User: The target is peptide-methionine (R)-S-oxide reductase.

Target sequence: MSGKDQVMDQEAARRSEEEWRHCLLPQAYRVLREHGTERPGSSPLNGEKRAGTYHCAGCGAPLFDSVTKFESGTGWPSFFRPVEGAVATTTDRAHGMVRTEVHCASCHGHLGHVFPDGPPPTGMRFCMNGVALRFEPAPDQPAG

Starting binder: QTWEEKRAEEKKVLKQMKKLVREEKRLERKLEKDPKNPKIIKQYLKLQEKIDKKAEYQKLEFGN

Structure prediction before any mutation:
């Protein structure tokens, strides 16, 4: 882990819920801090195909590279592999089901769930709420 | 069941959801112009309930 690229993430883990409510858009707060789920199909990131990086909308940590994004048909942004060490998991027993919840390892914000029904090479589907992510397009290449 | 096979069913359901969301946006624009209209308010709330039920189905069946 590069220490310089992670400095701003360290302070987010100490924010109170009141601070989070103040600094996040309401829909992002509902997902990241209250474990909500955005409506399927609602995120513009479902159609995002540019090269780039998907960051945590709460703390800015890089979570997914665009190369791992795939069309799942579910209506939520889907990835087959996170940036190494970027996410952590918890067992979610809500709704009479057992699912694997995924959250940002840096700020602990809820992102979505992961399932073993994804494509190669991992077979995994990280099913993420788009309001919990911020897309950063790859830089344009310099002219010649 | 492969992820490709799940994709076909989920696409059908997602297409239905997109139609409902377009109608929701239409009603929201009507409410911006006439915010106290009880007929539009009733239509909007009923549509939101339908969207929420469909979203919950998709969440539980397709996983988020």
């Amino acid at each position: 882990m590069s220490g310089k690229d992670q400095v701003m993430d360290q302070e987010a883990a100490r924010r109170s819920e009141e601070e989070w409510r103040h600094c996040l858009l309401p829909q992002a707060y509902r997902v990241l801090r209250e474990h909500g789920t955005e409506r399927p199909g609602s995120s513009p990131l479902n159609g995002e195909k540019r090269a780039g990086t998907y960051h945590c909308a709460g703390c800015g940590a890089p979570l997914f590279d665009s190369v791992t994004k795939f069309e799942s048909g579910t209506g939520w942004p889907s990835f087959f592999r996170p940036v190494e060490g970027a996410v952590a998991t918890t067992t979610d027993r809500a709704h009479g089901m057992v699912r694997t919840e995924v959250h940002c390892a840096s700020c602990h914000g809820h992102l979505g769930h992961v399932f073993p029904d994804g494509p190669p090479p991992t077979g995994m589907r990280f099913c993420m709420n788009g309001v919990a992510l911020r897309f950063e397009p790859a830089p344009d290449q310099p002219a010649g | 069941q492969t992820w490709e096979e799940k994709r076909a069913e989920e696409k059908k359901v997602l297409k239905q959801m997109k139609k409902l969301v377009r109608e929701e946006k239409r009603l929201e624009r009507k409410l911006e112009k006439d915010p106290k209209n009880p007929k539009i308010i009733k239509q909007y709330l009923k549509l939101q309930e339908k969207i929420d039920k469909k979203a919950e189905y998709q969440k539980l069946e397709f996983g988020n």

Reply: All structures and binding effects discussed here come from prediction, not laboratory measurement.

User: Is a binder with Lys6Asn, Leu60Gln and Asn64Tyr expected to keep, gain or lose binding?

Reply: Likely to lose binding, so the starting design remains the baseline. In it, Lys6 forms a salt bridge with target Asp117, Leu60 rests against target His95 and Met97, and terminal Asn64 hydrogen-bonds to target Thr37 and Asn129. The candidate has no reliable placement, and the substitutions cannot be judged separately.

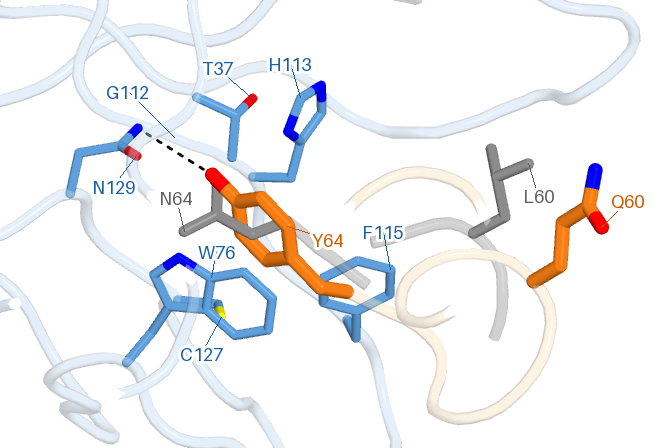
Asn64Tyr and Leu60Gln with target Thr37, Trp76 and Asn129, showing old side chains in gray, new ones in orange and target residues in blue. In every panel, a dashed line is a polar contact in that particular model; the text counts only contacts that most of the models share.

User: Tighter or looser binding after Arg7Gln and Leu14Gln?

Reply: Looser, as predicted, with an uncertain binding position. In the first helix, Arg7 hydrogen-bonds to the backbone of target Glu71, while Leu14 lies against target Pro40 and Gly75. Polar glutamine may suit that nonpolar patch less well than leucine.

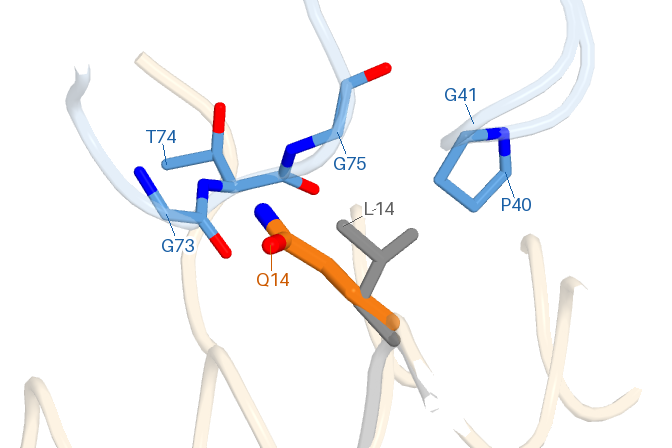
Leu14Gln, overlaid on the earlier design's pose, with target Pro40 and Gly75.

User: Is Arg7Tyr with Ala55Tyr a neutral change for binding?

Reply: No, it is predicted to be detrimental. Both large rings replace interface residues: Arg7 beside target Glu71 and Ser72, and second-helix Ala55 against target Pro40. The candidate cannot be placed reliably, leaving the cause open.

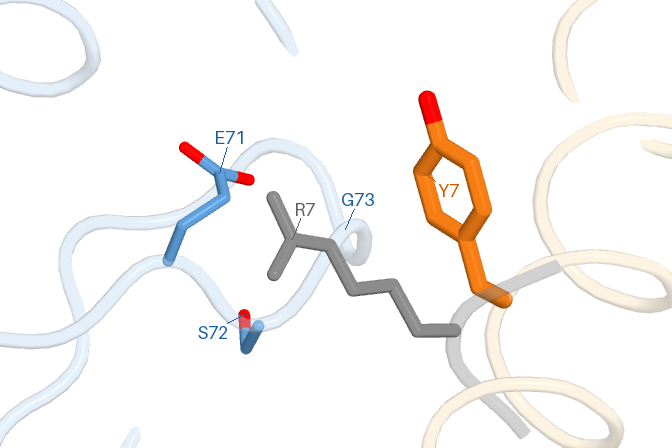
Arg7Tyr with target Glu71, Ser72 and Gly73.

User: Does Ala55Val alone give better affinity than the baseline has?

Reply: No, poorer predicted affinity. Valine branches close to the backbone and favors helices less than alanine, which might disturb the fit against target Pro40. Without a dependable pose, that remains an inference.

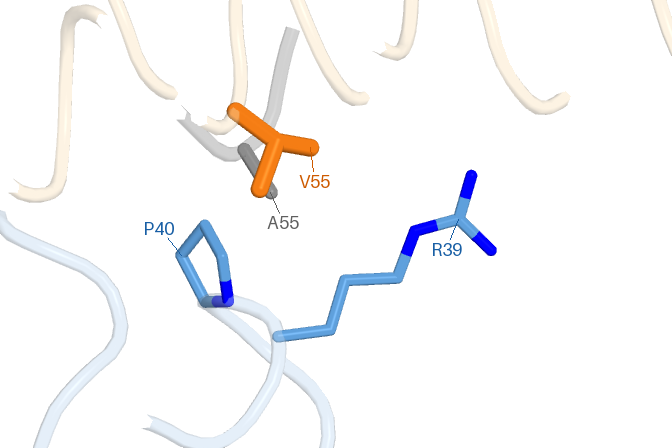
Ala55Val with target Arg39 and Pro40.

User: Is my colleague right that Asn64Ser binds more poorly than the baseline?

Reply: Yes, the prediction agrees. Asn64 nestles against target Trp76 and Cys127 and hydrogen-bonds to target Asn129. Shorter serine may not hold that site in this particular design, though the pose is too uncertain to tell.

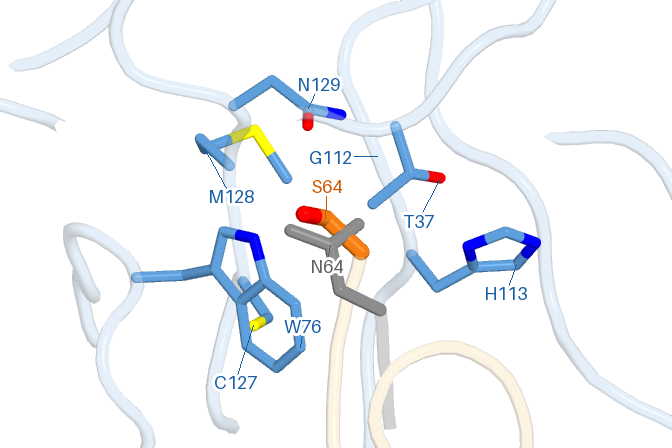
Asn64Ser with target Trp76, Cys127 and Asn129.

User: Do Lys6Gln, Lys59Arg and Leu60Tyr together favor binding or disfavor it?

Reply: They disfavor it in the prediction, and no clear pose emerges. Gln6 lacks the charge to pair with target Asp117, Arg59 keeps a positive charge where lysine already neighbors target Arg99, and Tyr60 adds bulk where leucine meets target His95 and Met97. Any of these could matter.

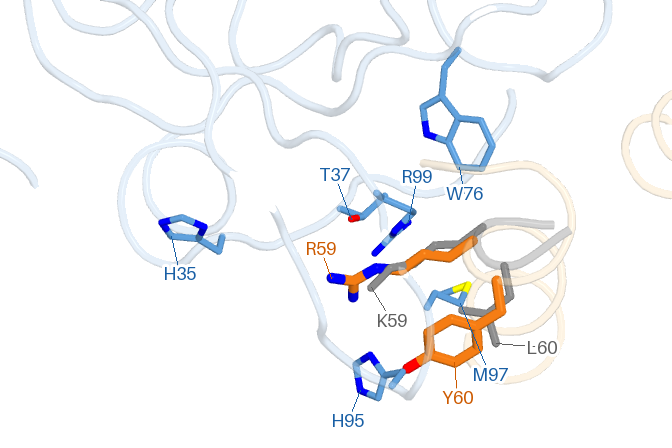
Lys59Arg and Leu60Tyr with target His95, Met97 and Arg99.

User: Should Met17Phe keep, gain or lose binding?

Reply: Likely to gain binding, by a large margin, and it becomes the baseline. Both residues touch target Pro40 from the first helix, so the contacts alone do not explain the gain. A rigid aromatic face plausibly fits the proline ring better than flexible methionine does.

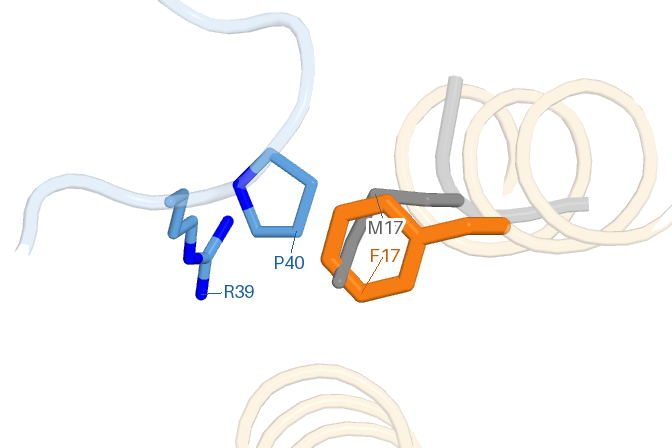
Met17Phe with target Arg39 and Pro40.

User: Tighter or looser after Phe17Asp?

Reply: Predicted to be much looser, with no trustworthy pose. Aspartate replaces the ring covering target Pro40 with a small, charged group that is costly to bury. This position appears to want nonpolar surface, even with positive target Arg39 nearby.

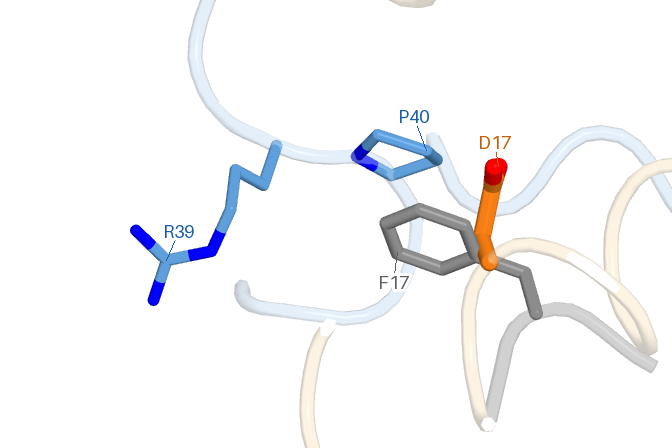
Phe17Asp with target Arg39 and Pro40.

User: Is the combination of Arg7Gln, Ala55Phe and Lys59Met neutral?

Reply: Yes, about neutral as computed, so the baseline stays. Gln7 trades arginine's contact with target Ser72 for a hydrogen bond to the target's Glu71 backbone. Phe55 spreads over target Thr37 through Pro40, where alanine only grazes Pro40, and Met59 keeps lysine's contact with target Thr37. Binder Gln58 loses touch with target Pro40, perhaps offsetting the gains.

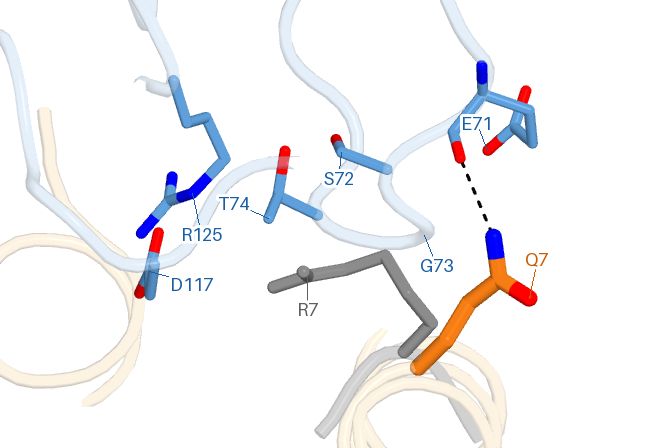
Arg7Gln with target Glu71 and Ser72.

User: Do Lys11Asn, Phe62Asp and Gly63Gln improve on the baseline's affinity?

Reply: No, predicted affinity is far poorer and the placement is unreliable. Lys11 normally touches target Gly73. In the binder's tail, Phe62 lies on target Thr74 and bonds through its backbone to target Arg125, while Gly63 skims target His113, Phe115, Arg125 and Cys127. Losing the ring or crowding the glycine site could each be costly.

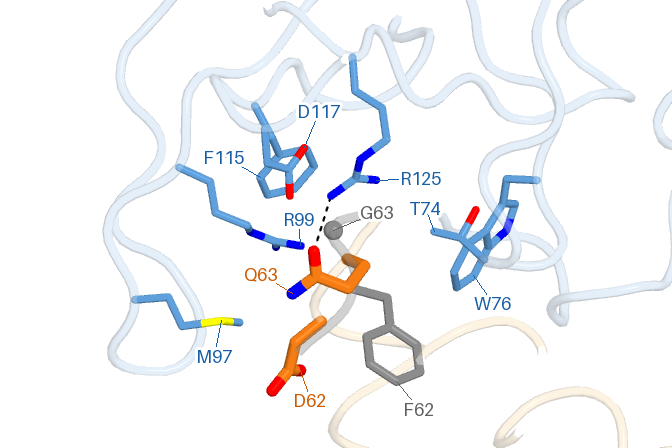
Gly63Gln and Phe62Asp with target Thr74, Phe115 and Arg125.

User: My colleague expects Gly63His to bind more poorly than the baseline. Is that so?

Reply: Yes, far more poorly in the prediction. His63 contacts target Trp76 instead of the residues glycine brushes past, and binder Lys6 no longer sits near the like charge of target Arg125. Neither sounds harmful, so I infer that the tail needs glycine's small size or backbone freedom.

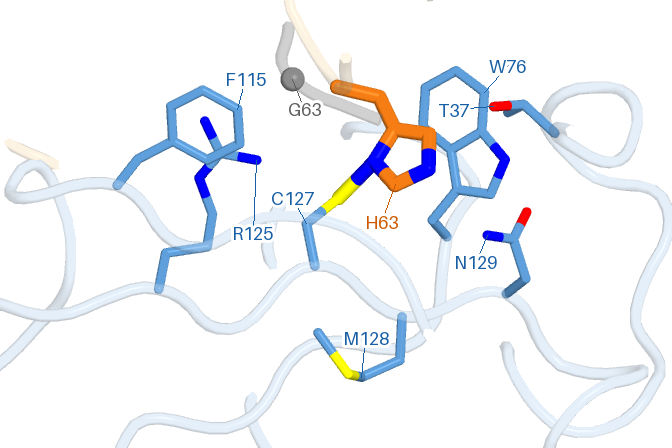
Gly63His with target Trp76, Phe115 and Arg125.

User: Does Ala55Phe with Lys59Met favor binding or disfavor it?

Reply: Neither, the prediction suggests, and the baseline stands. Phe55 again covers target Thr37 through Pro40, and Met59 touches target Thr37. However, binder Gln58 leaves target Pro40, Phe62 leaves target Thr74, and Asn64 loses its bond to the target's Cys127 backbone. The similar outcome with Arg7Gln included suggests that substitution matters little here.

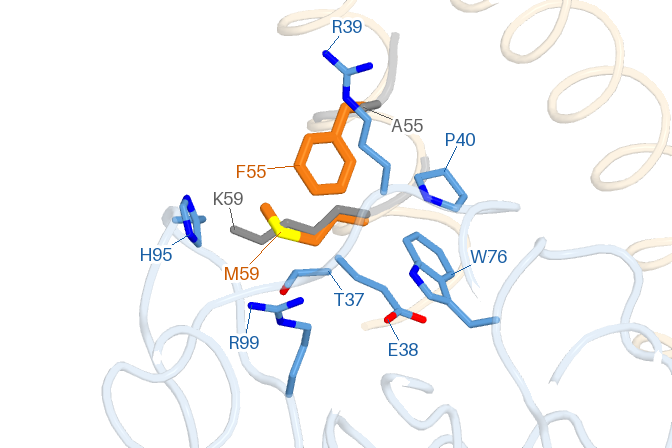
Lys59Met and Ala55Phe with target Thr37, Arg39 and Pro40.

User: Would Arg7Leu with Ala55Gln keep, gain or lose binding?

Reply: Likely to lose a great deal. Leu7 touches target Glu71 as well as Ser72, and Gln55 meets target Pro40 more fully than alanine. Yet binder Lys11 loses target Gly73, and Asn64 loses its bond to the target's Cys127 backbone. A greasy residue at a polar site and a polar one against proline may both be mismatches.

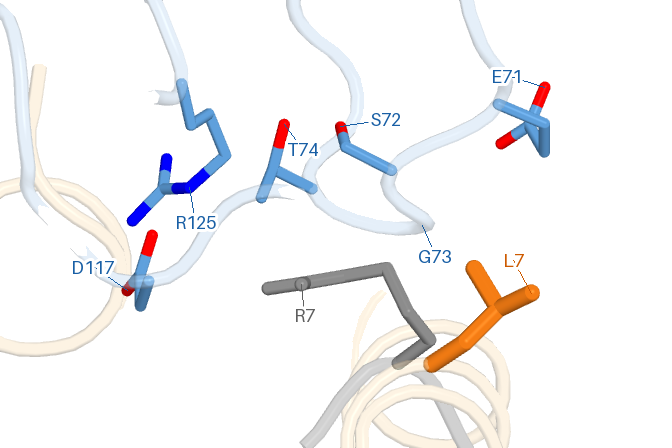
Arg7Leu with target Glu71 and Ser72.

User: Tighter or looser after Glu10Asn and Asn64Ser?

Reply: Tighter, as modelled, and both enter the baseline. Where glutamate just touches target Thr74, Asn10 also reaches target Gly73 and hydrogen-bonds to the target's Ser72 backbone. Ser64 gives up bonds to target Thr37, Arg99 and Cys127, keeps one to Asn129, and adds bonds to Trp76 and, through its backbone, His113. Binder Lys59 gains a backbone bond to target Arg99, while Lys6 loses its salt bridge and Lys11 its contact with target Gly73. Asn64Ser alone fares worse in the starting design, so its effect may depend on context, or Asn10 may supply the gain.

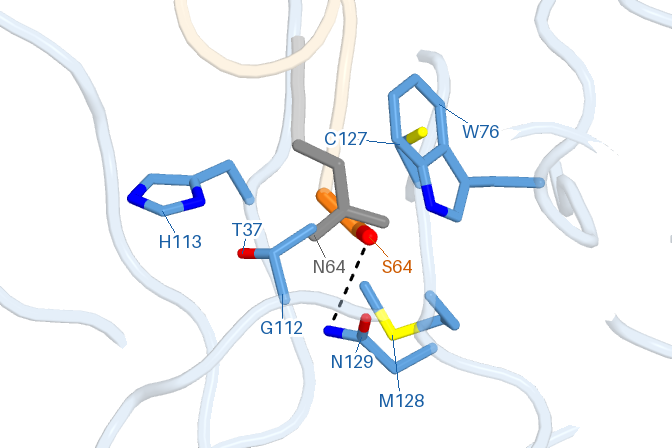
Asn64Ser with target Trp76, His113 and Asn129.

User: Is Lys42Arg with Ala55Phe and Gln58Met a neutral change?

Reply: No, it is predicted to be beneficial, and all three join the baseline. Position 42 has no lasting target contact either way. Phe55 extends across target Thr37 through Pro40, and Met58 keeps glutamine's contacts with target Pro40 and Trp76. Gln58 loses Pro40 in the earlier Phe55 candidates, so nonpolar methionine may be the better neighbor for the ring, though no substitution is isolated.

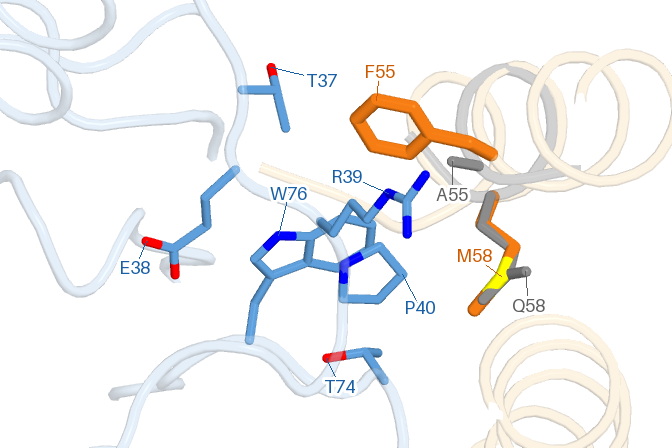
Ala55Phe and Gln58Met with target Thr37, Pro40 and Trp76.

User: Do Lys6Tyr and Glu24Trp give better affinity than the baseline has?

Reply: No, much poorer computed affinity. Tyr6 hydrogen-bonds to target Asp117 and Arg125, where lysine now only grazes Asp117. But Trp24 hardly reaches target Arg39, abandoning the glutamate's salt bridge, and binder Leu14 loses target Thr74. The missing charge pair is a plausible cause, though not separately tested.

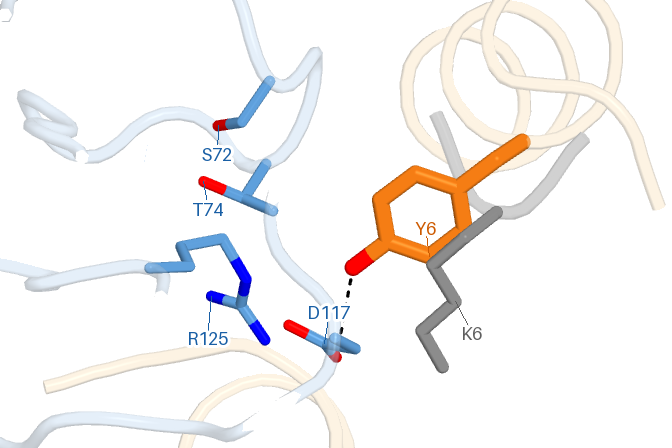
Lys6Tyr with target Asp117 and Arg125.

User: Is my colleague right to think Arg7Gln with Lys11Ser binds more poorly?

Reply: No, predicted binding is comparable, and the baseline is retained. Gln7 keeps arginine's contact with target Ser72 and hydrogen-bonds to the target's Glu71 backbone. Ser11 makes a backbone-to-backbone bond with target Gly73, which lysine only brushes. Neither positive charge seems essential here.

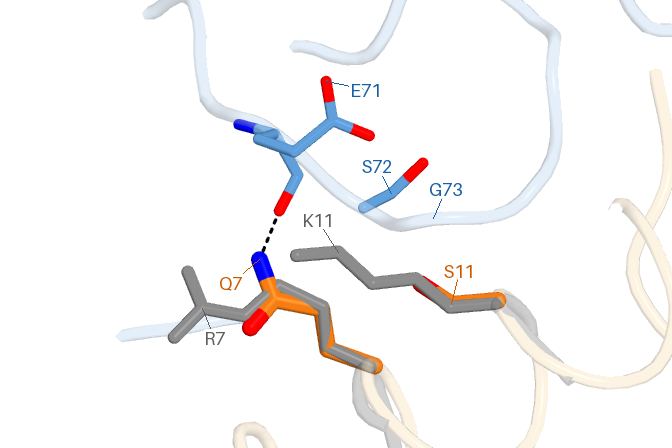
Arg7Gln and Lys11Ser with target Glu71, Ser72 and Gly73.

User: Does Leu60Thr favor binding or disfavor it?

Reply: Neither, it seems from the prediction, so Leu60 stays. Smaller threonine keeps the contact with target Met97 but loses His95, suggesting that the histidine contact contributes little.

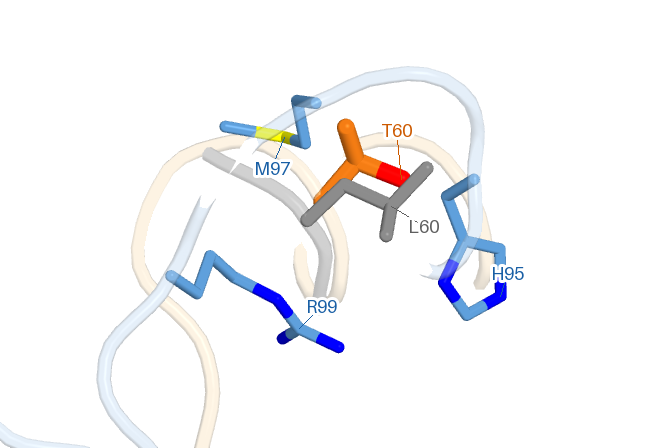
Leu60Thr with target His95, Met97 and Arg99.

User: Which design comes out best, and what does this target want?

Reply: The best carries Glu10Asn, Met17Phe, Lys42Arg, Ala55Phe, Gln58Met and Asn64Ser. It is predicted to bind far better than the start, with a confidently modelled interface.

Final binder: QTWEEKRAENKKVLKQFKKLVREEKRLERKLEKDPKNPKIIRQYLKLQEKIDKKFEYMKLEFGS

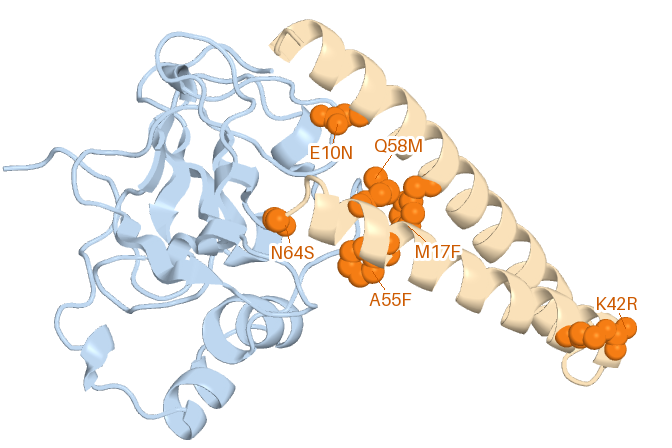
The final complex, with the target pale blue, the binder pale orange and side chains that differ from the start as orange spheres.

The predictions favor nonpolar cover around target Pro40, supplied by binder Leu14, Phe17, Phe55 and Met58. The aromatic ring at 17 has the clearest support, while Phe55 improves matters only in a combination that includes Met58. Acidic Glu24 pairs with neighboring target Arg39.

Along the target's Glu71 to Thr74 loop, they favor polar side chains that can hydrogen-bond to backbone: asparagine at binder position 10 and arginine or glutamine at 7. Binder Trp3 lies against target Phe70 and Pro119, but is never varied. The favored tail has aromatic Phe62 against target Thr74 and Trp76, glycine at 63, and a small polar residue at 64 bonding to target Asn129. Binder positions 11 and 60 appear more tolerant.

The predictions argue against aspartate at 17, valine at 55 and bulk at 63, and less directly against removing the Glu24 salt bridge or the Phe62 ring.